Engineer: An arginine juts from a helix beside an exposed strand on our target, a universal stress protein from Porticoccaceae.

The target sequence: MPFLGQPRSCTMKTILAAIDLDSNAESVLDAAIDLAMQYRAVLILATVETELPGMEGATDEELKKEIQLSYDEALTRLKNMADDLSARGINCRAVMLEGKPVDQLIQAADRLQADLIVIGNHGHSPFYDTLIGGTAPGVIHRARQKVLLVPVTN

The starting minibinder: QKDIEILDAEYLKKNKLRIIFYDKKTKKRKTMTLINPKFSKKSEKELKEFLKKKRGKKYTDEDYDKILDIFFR

Here is the predicted structure of the unmutated complex.
């Protein structure tokens, strides 16, 4: 029997979780998984890479090759995470983005029609440490979607 | 949205879709790589046919929406 006052517009169909492939920020992922299962929502794992290989910044053929290998490794890790979650019955997708984290996460949430953005407040990885002053506050300030900020323990 | 222009989309093997777009705000080409572990062979065929029809033609916002609809179906 449904409770009175249950909002008709409160549906959570798509959750975008900003993850750091280089850290053990499992609390962000765990929170996003729990919500995706609870709401039977699509879970989109999002990671942002800066300055992709082959772009105008690379001037050395050996450096370009090394950057490309790093990108391919990150993409493989992201795919393996999505495949693993999907095998566990979670409706999981993933996206690898290029650019500034706040800009890219906001654009992705809009383009992929996310209802919720899940992010961490900080972490040990160079990604979270470098962006803790910019990413979480920037997403909270600019997002039109709901934002869940997950505490991340060092 | 209106600050971006899709330039190309390419289905990559193993349930990956690469989208190349122009970001008008930064005036740079950027790539987005999408992964759908449950992407079906039926939807793959439909996506490949759609992309084949768009070869050499400009992509519209409606084309982009269609590509995402097929890929995430």
């Amino acid at each position: 029997m449904p409770f009175l006052g249950q909002p008709r517009s409160c549906t959570m169909k798509t959750i975008l979780a900003a993850i750091d492939l280089d850290s053990n920020a499992e609390s962000v992922l765990d929170a996003a998984i729990d919500l995706a299962m609870q709401y039977r929502a699509v879970l989109i794992l999002a990671t942002v890479e800066t300055e992709l290989p082959g772009m105008e910044g690379a001037t050395d053929e050996e450096l370009k090759k090394e950057i490309q290998l790093s990108y391919d490794e990150a993409l493989t890790r992201l795919k393996n995470m999505a495949d693993d979650l999907s095998a566990r019955g979670i409706n999981c997708r993933a996206v690898m983005l290029e650019g500034k984290p706040v800009d890219q996460l906001i654009q992705a949430a809009d383009r992929l029609q996310a209802d919720l953005i899940v992010i961490g407040n900080h972490g040990h990885s160079p990604f979270y440490d470098t962006l803790i002053g910019g990413t979480a506050p920037g997403v909270i300030h600019r997002a039109r979607q709901k934002v869940l900020l997950v505490p991340v323990t060092n | 949205q209106k600050d971006i222009e899709i330039l190309d989309a390419e289905y990559l093997k193993k349930n990956k879709l690469r989208i190349i777009f122009y970001d008008k705000k930064t005036k740079k080409r950027k790539t987005m790589t999408l992964i759908n572990p449950k992407f079906s062979k039926k939807s793959e065929k439909e996506l490949k046919e759609f992309l084949k029809k768009k070869r050499g033609k400009k992509y519209t916002d409606e084309d982009y929406d269609k590509i995402l609809d097929i890929f995430f179906r």

Analyst: That is the target's Arg111, which meets the binder's second helix, while the binder's third strand pairs with the target's Ala94 and Met96. All structures and binding effects here are computed, so they are plausible estimates rather than measurements.

Engineer: Take the binder replacements Q1R and K30R. Gln1, in a loop, has no steady contact, and third-strand Lys30 grazes the target's Glu98, Gly99 and Gln104. Say whether they raise predicted binding.

Analyst: They do, greatly. Arg30 grazes the same residues, and Arg1 nears the target's like-charged Arg111, which explains little. New salt bridges from binder Lys25, Lys28 and Asp61 to target Asp103, Glu56 and Arg111 may contribute. This mutant becomes the template, the design we build on until another outranks it.

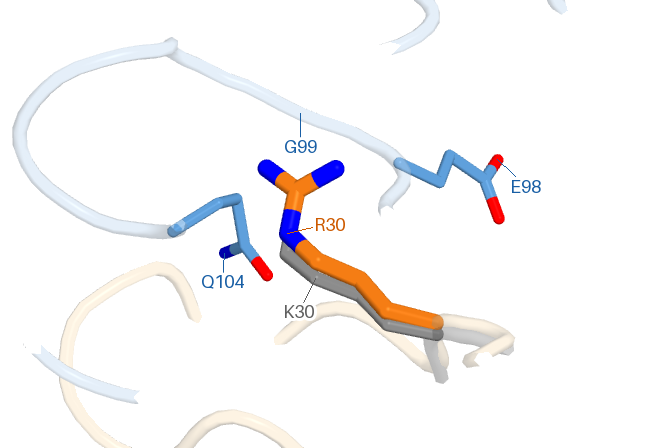
K30R, with the old side chain gray, the new one orange, and target Glu98, Gly99 and Gln104 blue. Only one of the repeated predictions is pictured each time, with dashes for its possible hydrogen bonds; only those that persist from model to model count as bonds in the text.

Engineer: The binder's loop residue Pro37 rests on target Ala82, Asp83 and Ser86, and its helical Phe72 on target Arg93 and Leu112. Is the predicted effect of P37N with F72I positive, negative or null?

Analyst: Strongly negative. The binder relocates, with Ile72 against target Met12, Tyr39 and Lys146. Either lost ring may have helped seat it.

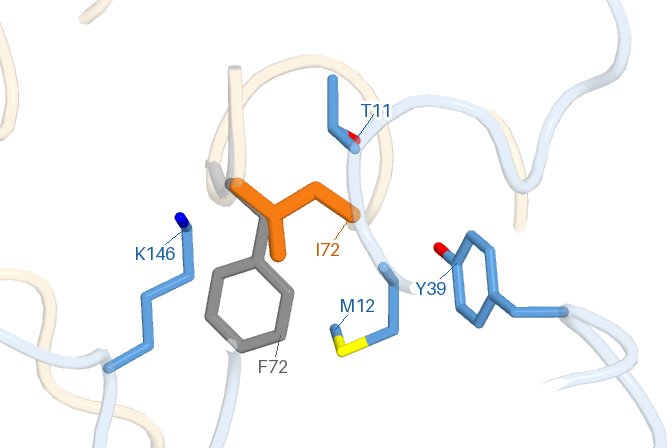
F72I near target Met12, Tyr39 and Lys146, with the old binder overlaid on the new pose.

Engineer: What verdict would you give K14R, I35A, F72A and R73T? Besides Phe72, these alter third-strand Ile35, which nestles against target Leu78, Lys79 and Ala94, and loop residues Lys14 and Arg73, which brush target Lys79 and Arg93.

Analyst: Unfavourable; predicted binding falls sharply, and no reliable pose emerges. Trimming two hydrophobic side chains to alanine probably removes too much packing.

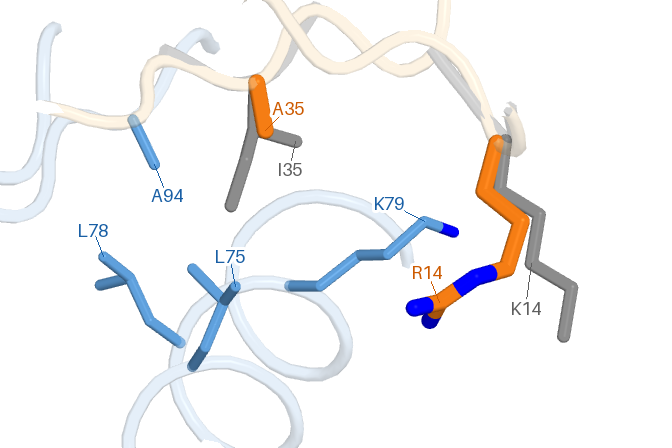
I35A and K14R overlaid on the earlier pose, near target Leu75, Leu78, Lys79 and Ala94.

Engineer: Should I expect K14R, R30K, P37I and F72I to boost binding? They change two glancing contacts and both of those packed rings.

Analyst: No, expect a steep decline, with the binder's placement uncertain. Isoleucine is still hydrophobic, so shape may matter at binder position 37 or 72.

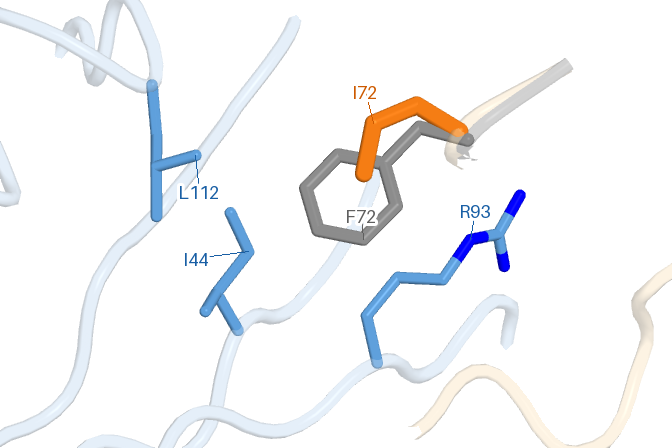
F72I overlaid on the earlier pose, near target Ile44, Arg93 and Leu112.

Engineer: The binder's loop Lys25 and helical Asp65 form salt bridges with target Asp103 and Arg111. In what direction, if any, would K25E with D65N move binding?

Analyst: Downward, in the prediction. The pose changes, leaving Glu25 without a steady partner and Asn65 hydrogen-bonded to target Arg8 and Gln38. The lost charge pairs may have helped orient the binder.

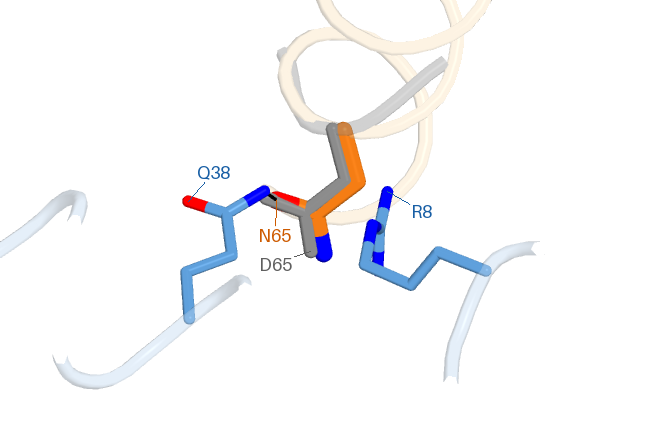
D65N near target Arg8 and Gln38, with the old binder overlaid on the new pose.

Engineer: Next to the binder's lightly engaged Arg30, Thr31 has a backbone hydrogen bond with target Glu98. Should the mutant with R30Q and T31Y bind worse than the template?

Analyst: No, predicted binding is about the same, so the template stays. Gln30 hydrogen-bonds to target Gln107 and Arg111, and Tyr31 lies against Glu98. Binder Asp23 and Lys25 lose their links to target Gln107 and Asp103, perhaps cancelling the gains.

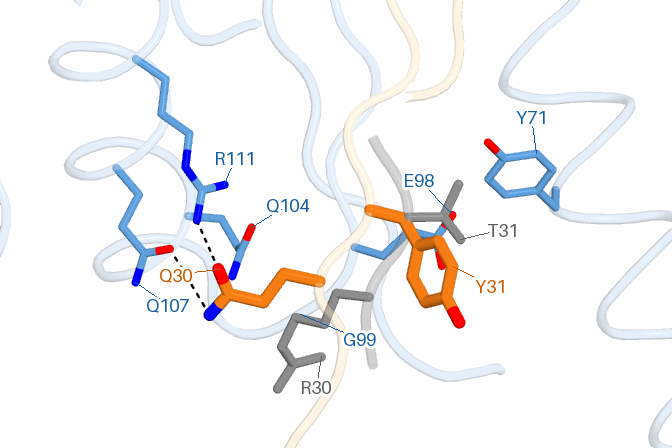
R30Q and T31Y with target Tyr71, Glu98, Gln107 and Arg111.

Engineer: T26K, R30K, T31L and R55S change those same strand positions and two loop residues with no steady contact. Say whether they raise binding.

Analyst: They don't; predicted binding is much lower. Lys30 pairs with target Glu51 and Leu31 meets Glu98, but Lys26 approaches the target's Lys100. Repulsion there may hurt, as may losing the same links from binder Asp23 and Lys25.

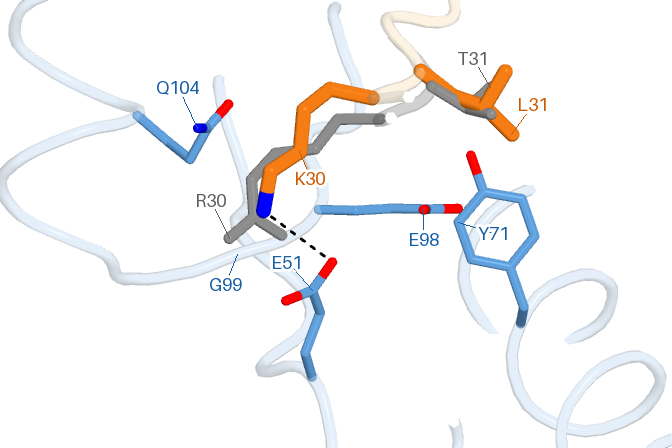
T31L and R30K with target Glu51, Tyr71 and Glu98.

Engineer: Is the effect of R1N, I4W, T31R and N36W positive, negative or null? Binder Arg1 and first-strand Ile4 lie near target Arg111, Thr31 bonds to Glu98, and third-strand Asn36 leans on target Arg93.

Analyst: Negative, by a wide predicted margin. Arg31 gains a salt bridge to target Glu98, while Trp4 and Trp36 cover target Arg111 and Arg93. However, binder Asp61, Asp65 and Leu68 all lose Arg111, suggesting that the added bulk displaces more useful contacts.

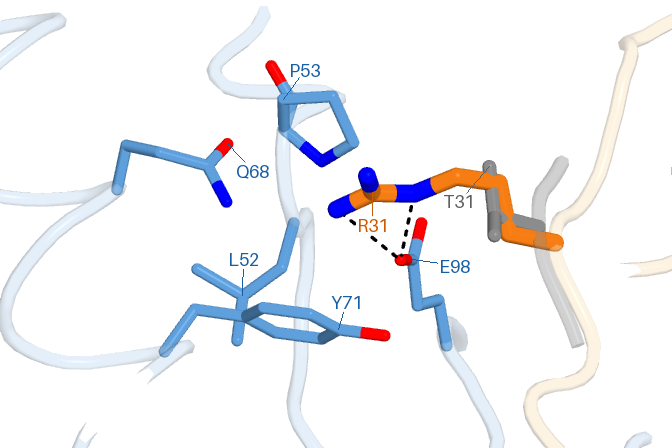
T31R with target Gln68, Tyr71 and Glu98.

Engineer: What is your verdict on R1W with N36Q, again at the positions by target Arg111 and Arg93?

Analyst: Unfavourable; modelled binding drops heavily, with no dependable pose. The modest contacts of the old residues don't explain so large a loss.

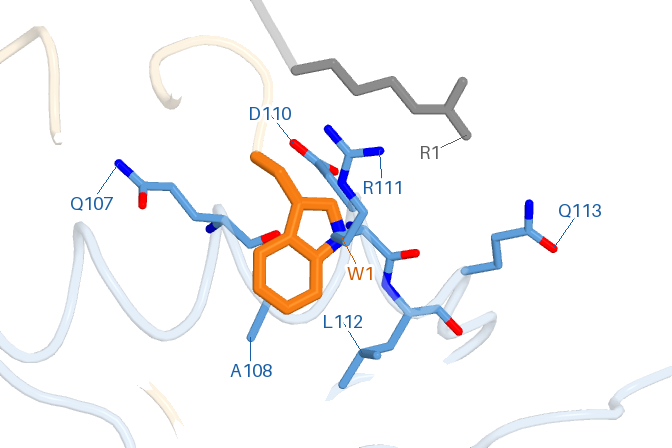
R1W overlaid on the earlier pose, near target Asp110, Arg111 and Leu112.

Engineer: The binder's second-strand Asp23 hydrogen-bonds to target Gln107, and its third-strand Leu34 sits against target Val95. Should I expect a boost from D23M with L34P?

Analyst: No, expect a large decline and no settled placement. Proline lacks a backbone amide hydrogen and probably distorts the pairing strand, though losing the aspartate could also matter.

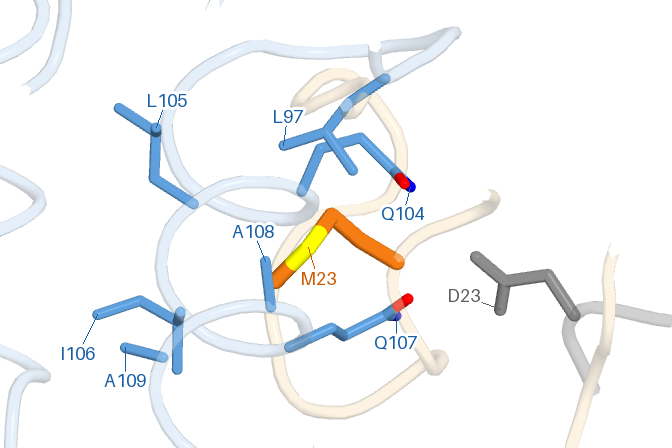
D23M overlaid on the earlier pose, near target Leu97, Gln104 and Gln107.

Engineer: Which way would R1E with T31L move binding? One reverses the charge near target Arg111, and the other replaces the threonine bonded to target Glu98.

Analyst: Far downward, as predicted here, and the pose is unresolved. Simple charge attraction would favour glutamate, so the cause is unclear. Leucine appears in two poor mutants, but never alone.

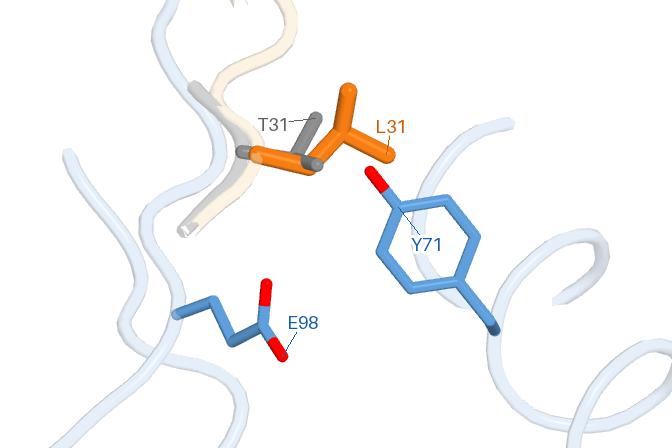
T31L overlaid on the earlier pose, near target Tyr71 and Glu98.

Engineer: R1A with F72K removes the charge near target Arg111 and the ring on target Arg93 and Leu112. Should this mutant bind worse than the template?

Analyst: Yes, it is predicted to be far worse, with no trustworthy pose. Lysine would put a positive charge beside the target's Arg93 and probably sacrifice packing too.

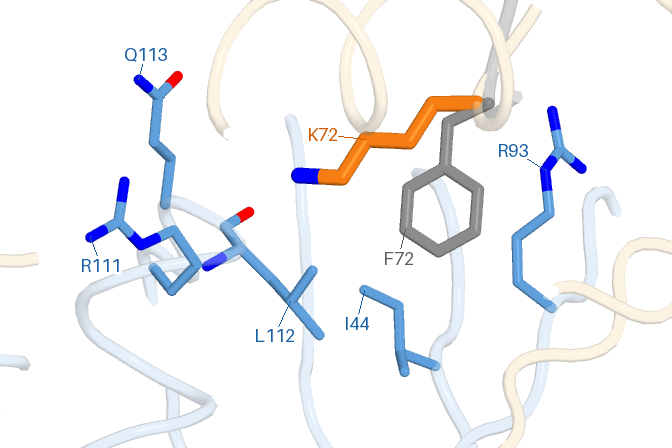
F72K overlaid on the earlier pose, near target Arg93, Arg111 and Leu112.

Engineer: Consider R1Q, F21Y, T33I and Y64F. Binder Arg1 and helical Tyr64 adjoin target Arg111, and second-strand Phe21 skims target Gln104 and Gln107. Third-strand Thr33 hydrogen-bonds to target Tyr71, touches Leu75 and pairs with Met96. Say whether these raise binding.

Analyst: They do in the prediction, making this the new template. Tyr21 hydrogen-bonds to target Gln104. Ile33 loses the Tyr71 bond but keeps the other contacts, Phe64 stays on Arg111, and Gln1 has no steady partner. The new hydrogen bond, a more hydrophobic strand or reduced repulsion could each help.

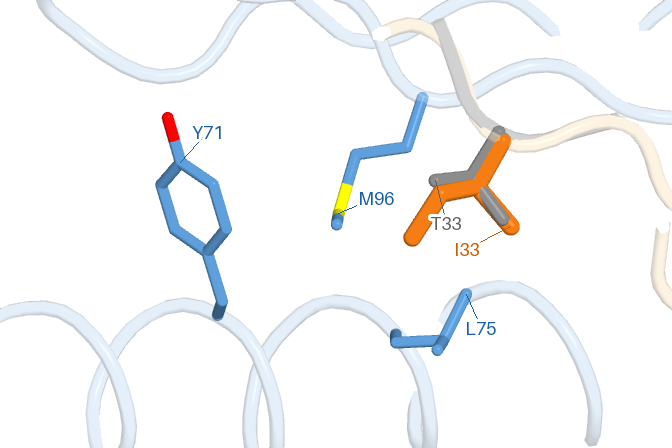
T33I with target Tyr71, Leu75 and Met96.

Engineer: Binder Arg30 now lies along target Glu98 and hydrogen-bonds to its backbone, while first-strand Leu7 has no lasting contact. Is L7Y with R30Y positive, negative or null?

Analyst: Negative for predicted affinity. Tyr7 finds no steady partner, and Tyr30 rests on target Glu98 and Gly99 without that hydrogen bond. Arginine's reach and charge may suit this acidic spot better.

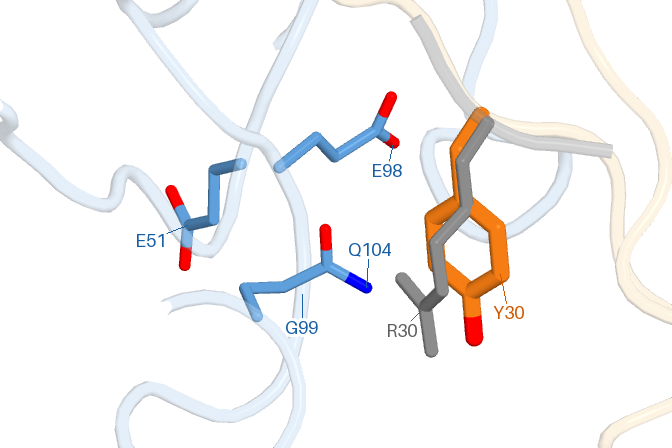
R30Y with target Glu51, Glu98 and Gly99.

Engineer: What verdict do E5Y, R30I, D65N and F72L get? First-strand Glu5 has no stable contact, while the other three hold target Glu98, Arg111, and Arg93 with Leu112, respectively.

Analyst: Unfavourable; computed binding goes far down. The binder shifts, putting Asn65 by target Gln38 and Leu72 on target Met12, Tyr39 and Lys146. Changing several anchors together probably undermines the original fit.

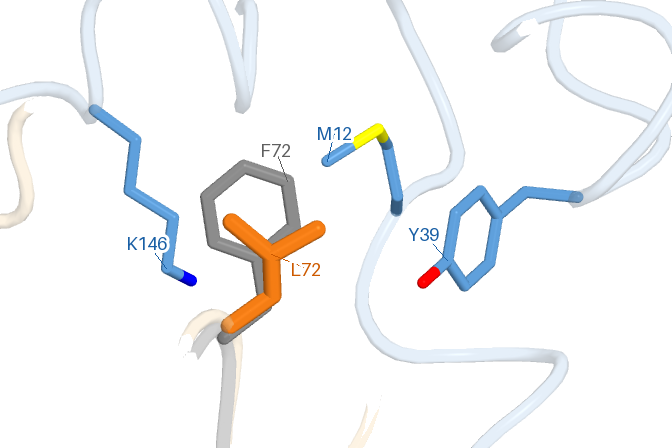
F72L near target Met12, Tyr39 and Lys146, with the old binder overlaid on the new pose.

Engineer: The binder's first-strand Tyr11 has no steady contact, and its Thr31 now only brushes target Met96, Leu97 and Glu98. Should I expect Y11V with T31V to boost binding?

Analyst: Yes, a boost is predicted, and both are kept. Val31 fits against target Ile67, Tyr71 and Glu98, with a backbone hydrogen bond to Glu98. Val11 has no steady partner, but binder Asp8 gains a salt bridge to target Lys64. Valine favours strands, so either replacement could contribute.

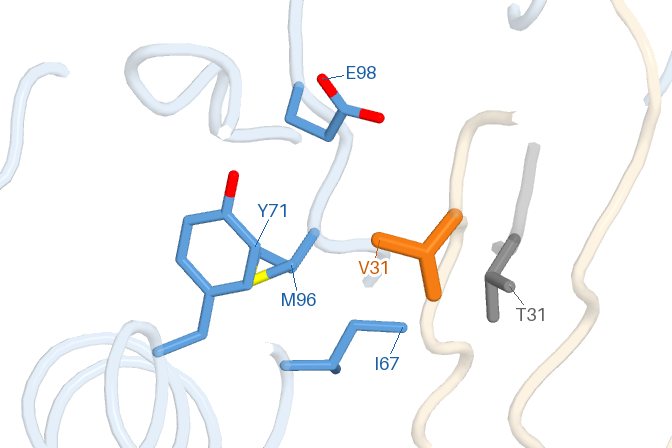
T31V with target Ile67, Tyr71, Met96 and Glu98.

Engineer: Which design ranks highest overall?

Analyst: That mutant, which is predicted to bind far better than the start and carries Y11V, F21Y, K30R, T31V, T33I and Y64F: QKDIEILDAEVLKKNKLRIIYYDKKTKKRRVMILINPKFSKKSEKELKEFLKKKRGKKYTDEDFDKILDIFFR

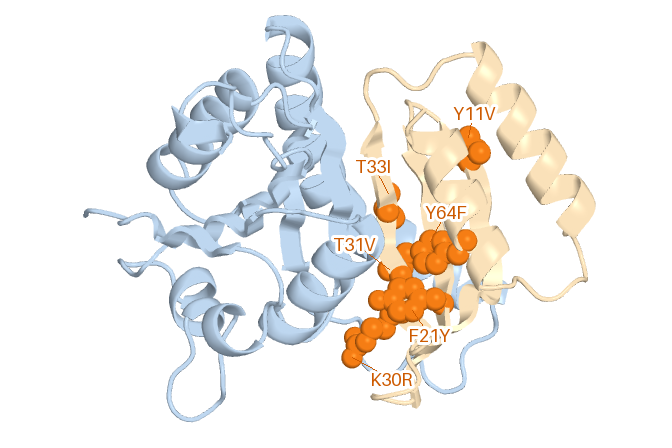
The final complex, with the target pale blue, the binder pale orange, and side chains that differ from the start as orange spheres.

Engineer: What does this target want from a binder?

Analyst: The predictions favour a paired, hydrophobic strand, with binder Val31, Ile33 and Ile35 facing the target's helical surface from Ile67 to Lys79, and Leu34 on target Val95. They favour keeping the binder's Pro37 against target Ala82 and its Phe72 against target Arg93. Around the target's Arg111, they favour acidic Asp61 and Asp65 beside nonpolar Phe64 and Leu68. Binder Arg30 supplies a positive charge for target Glu51 and Glu98, and Tyr21 a hydroxyl for target Gln104 and Gln107.

They disfavour proline in the pairing strand, trimming binder Ile35, replacing its Phe72, and disrupting the salt bridges to target Arg111. Because the replacements come in groups, each of these preferences remains an inference.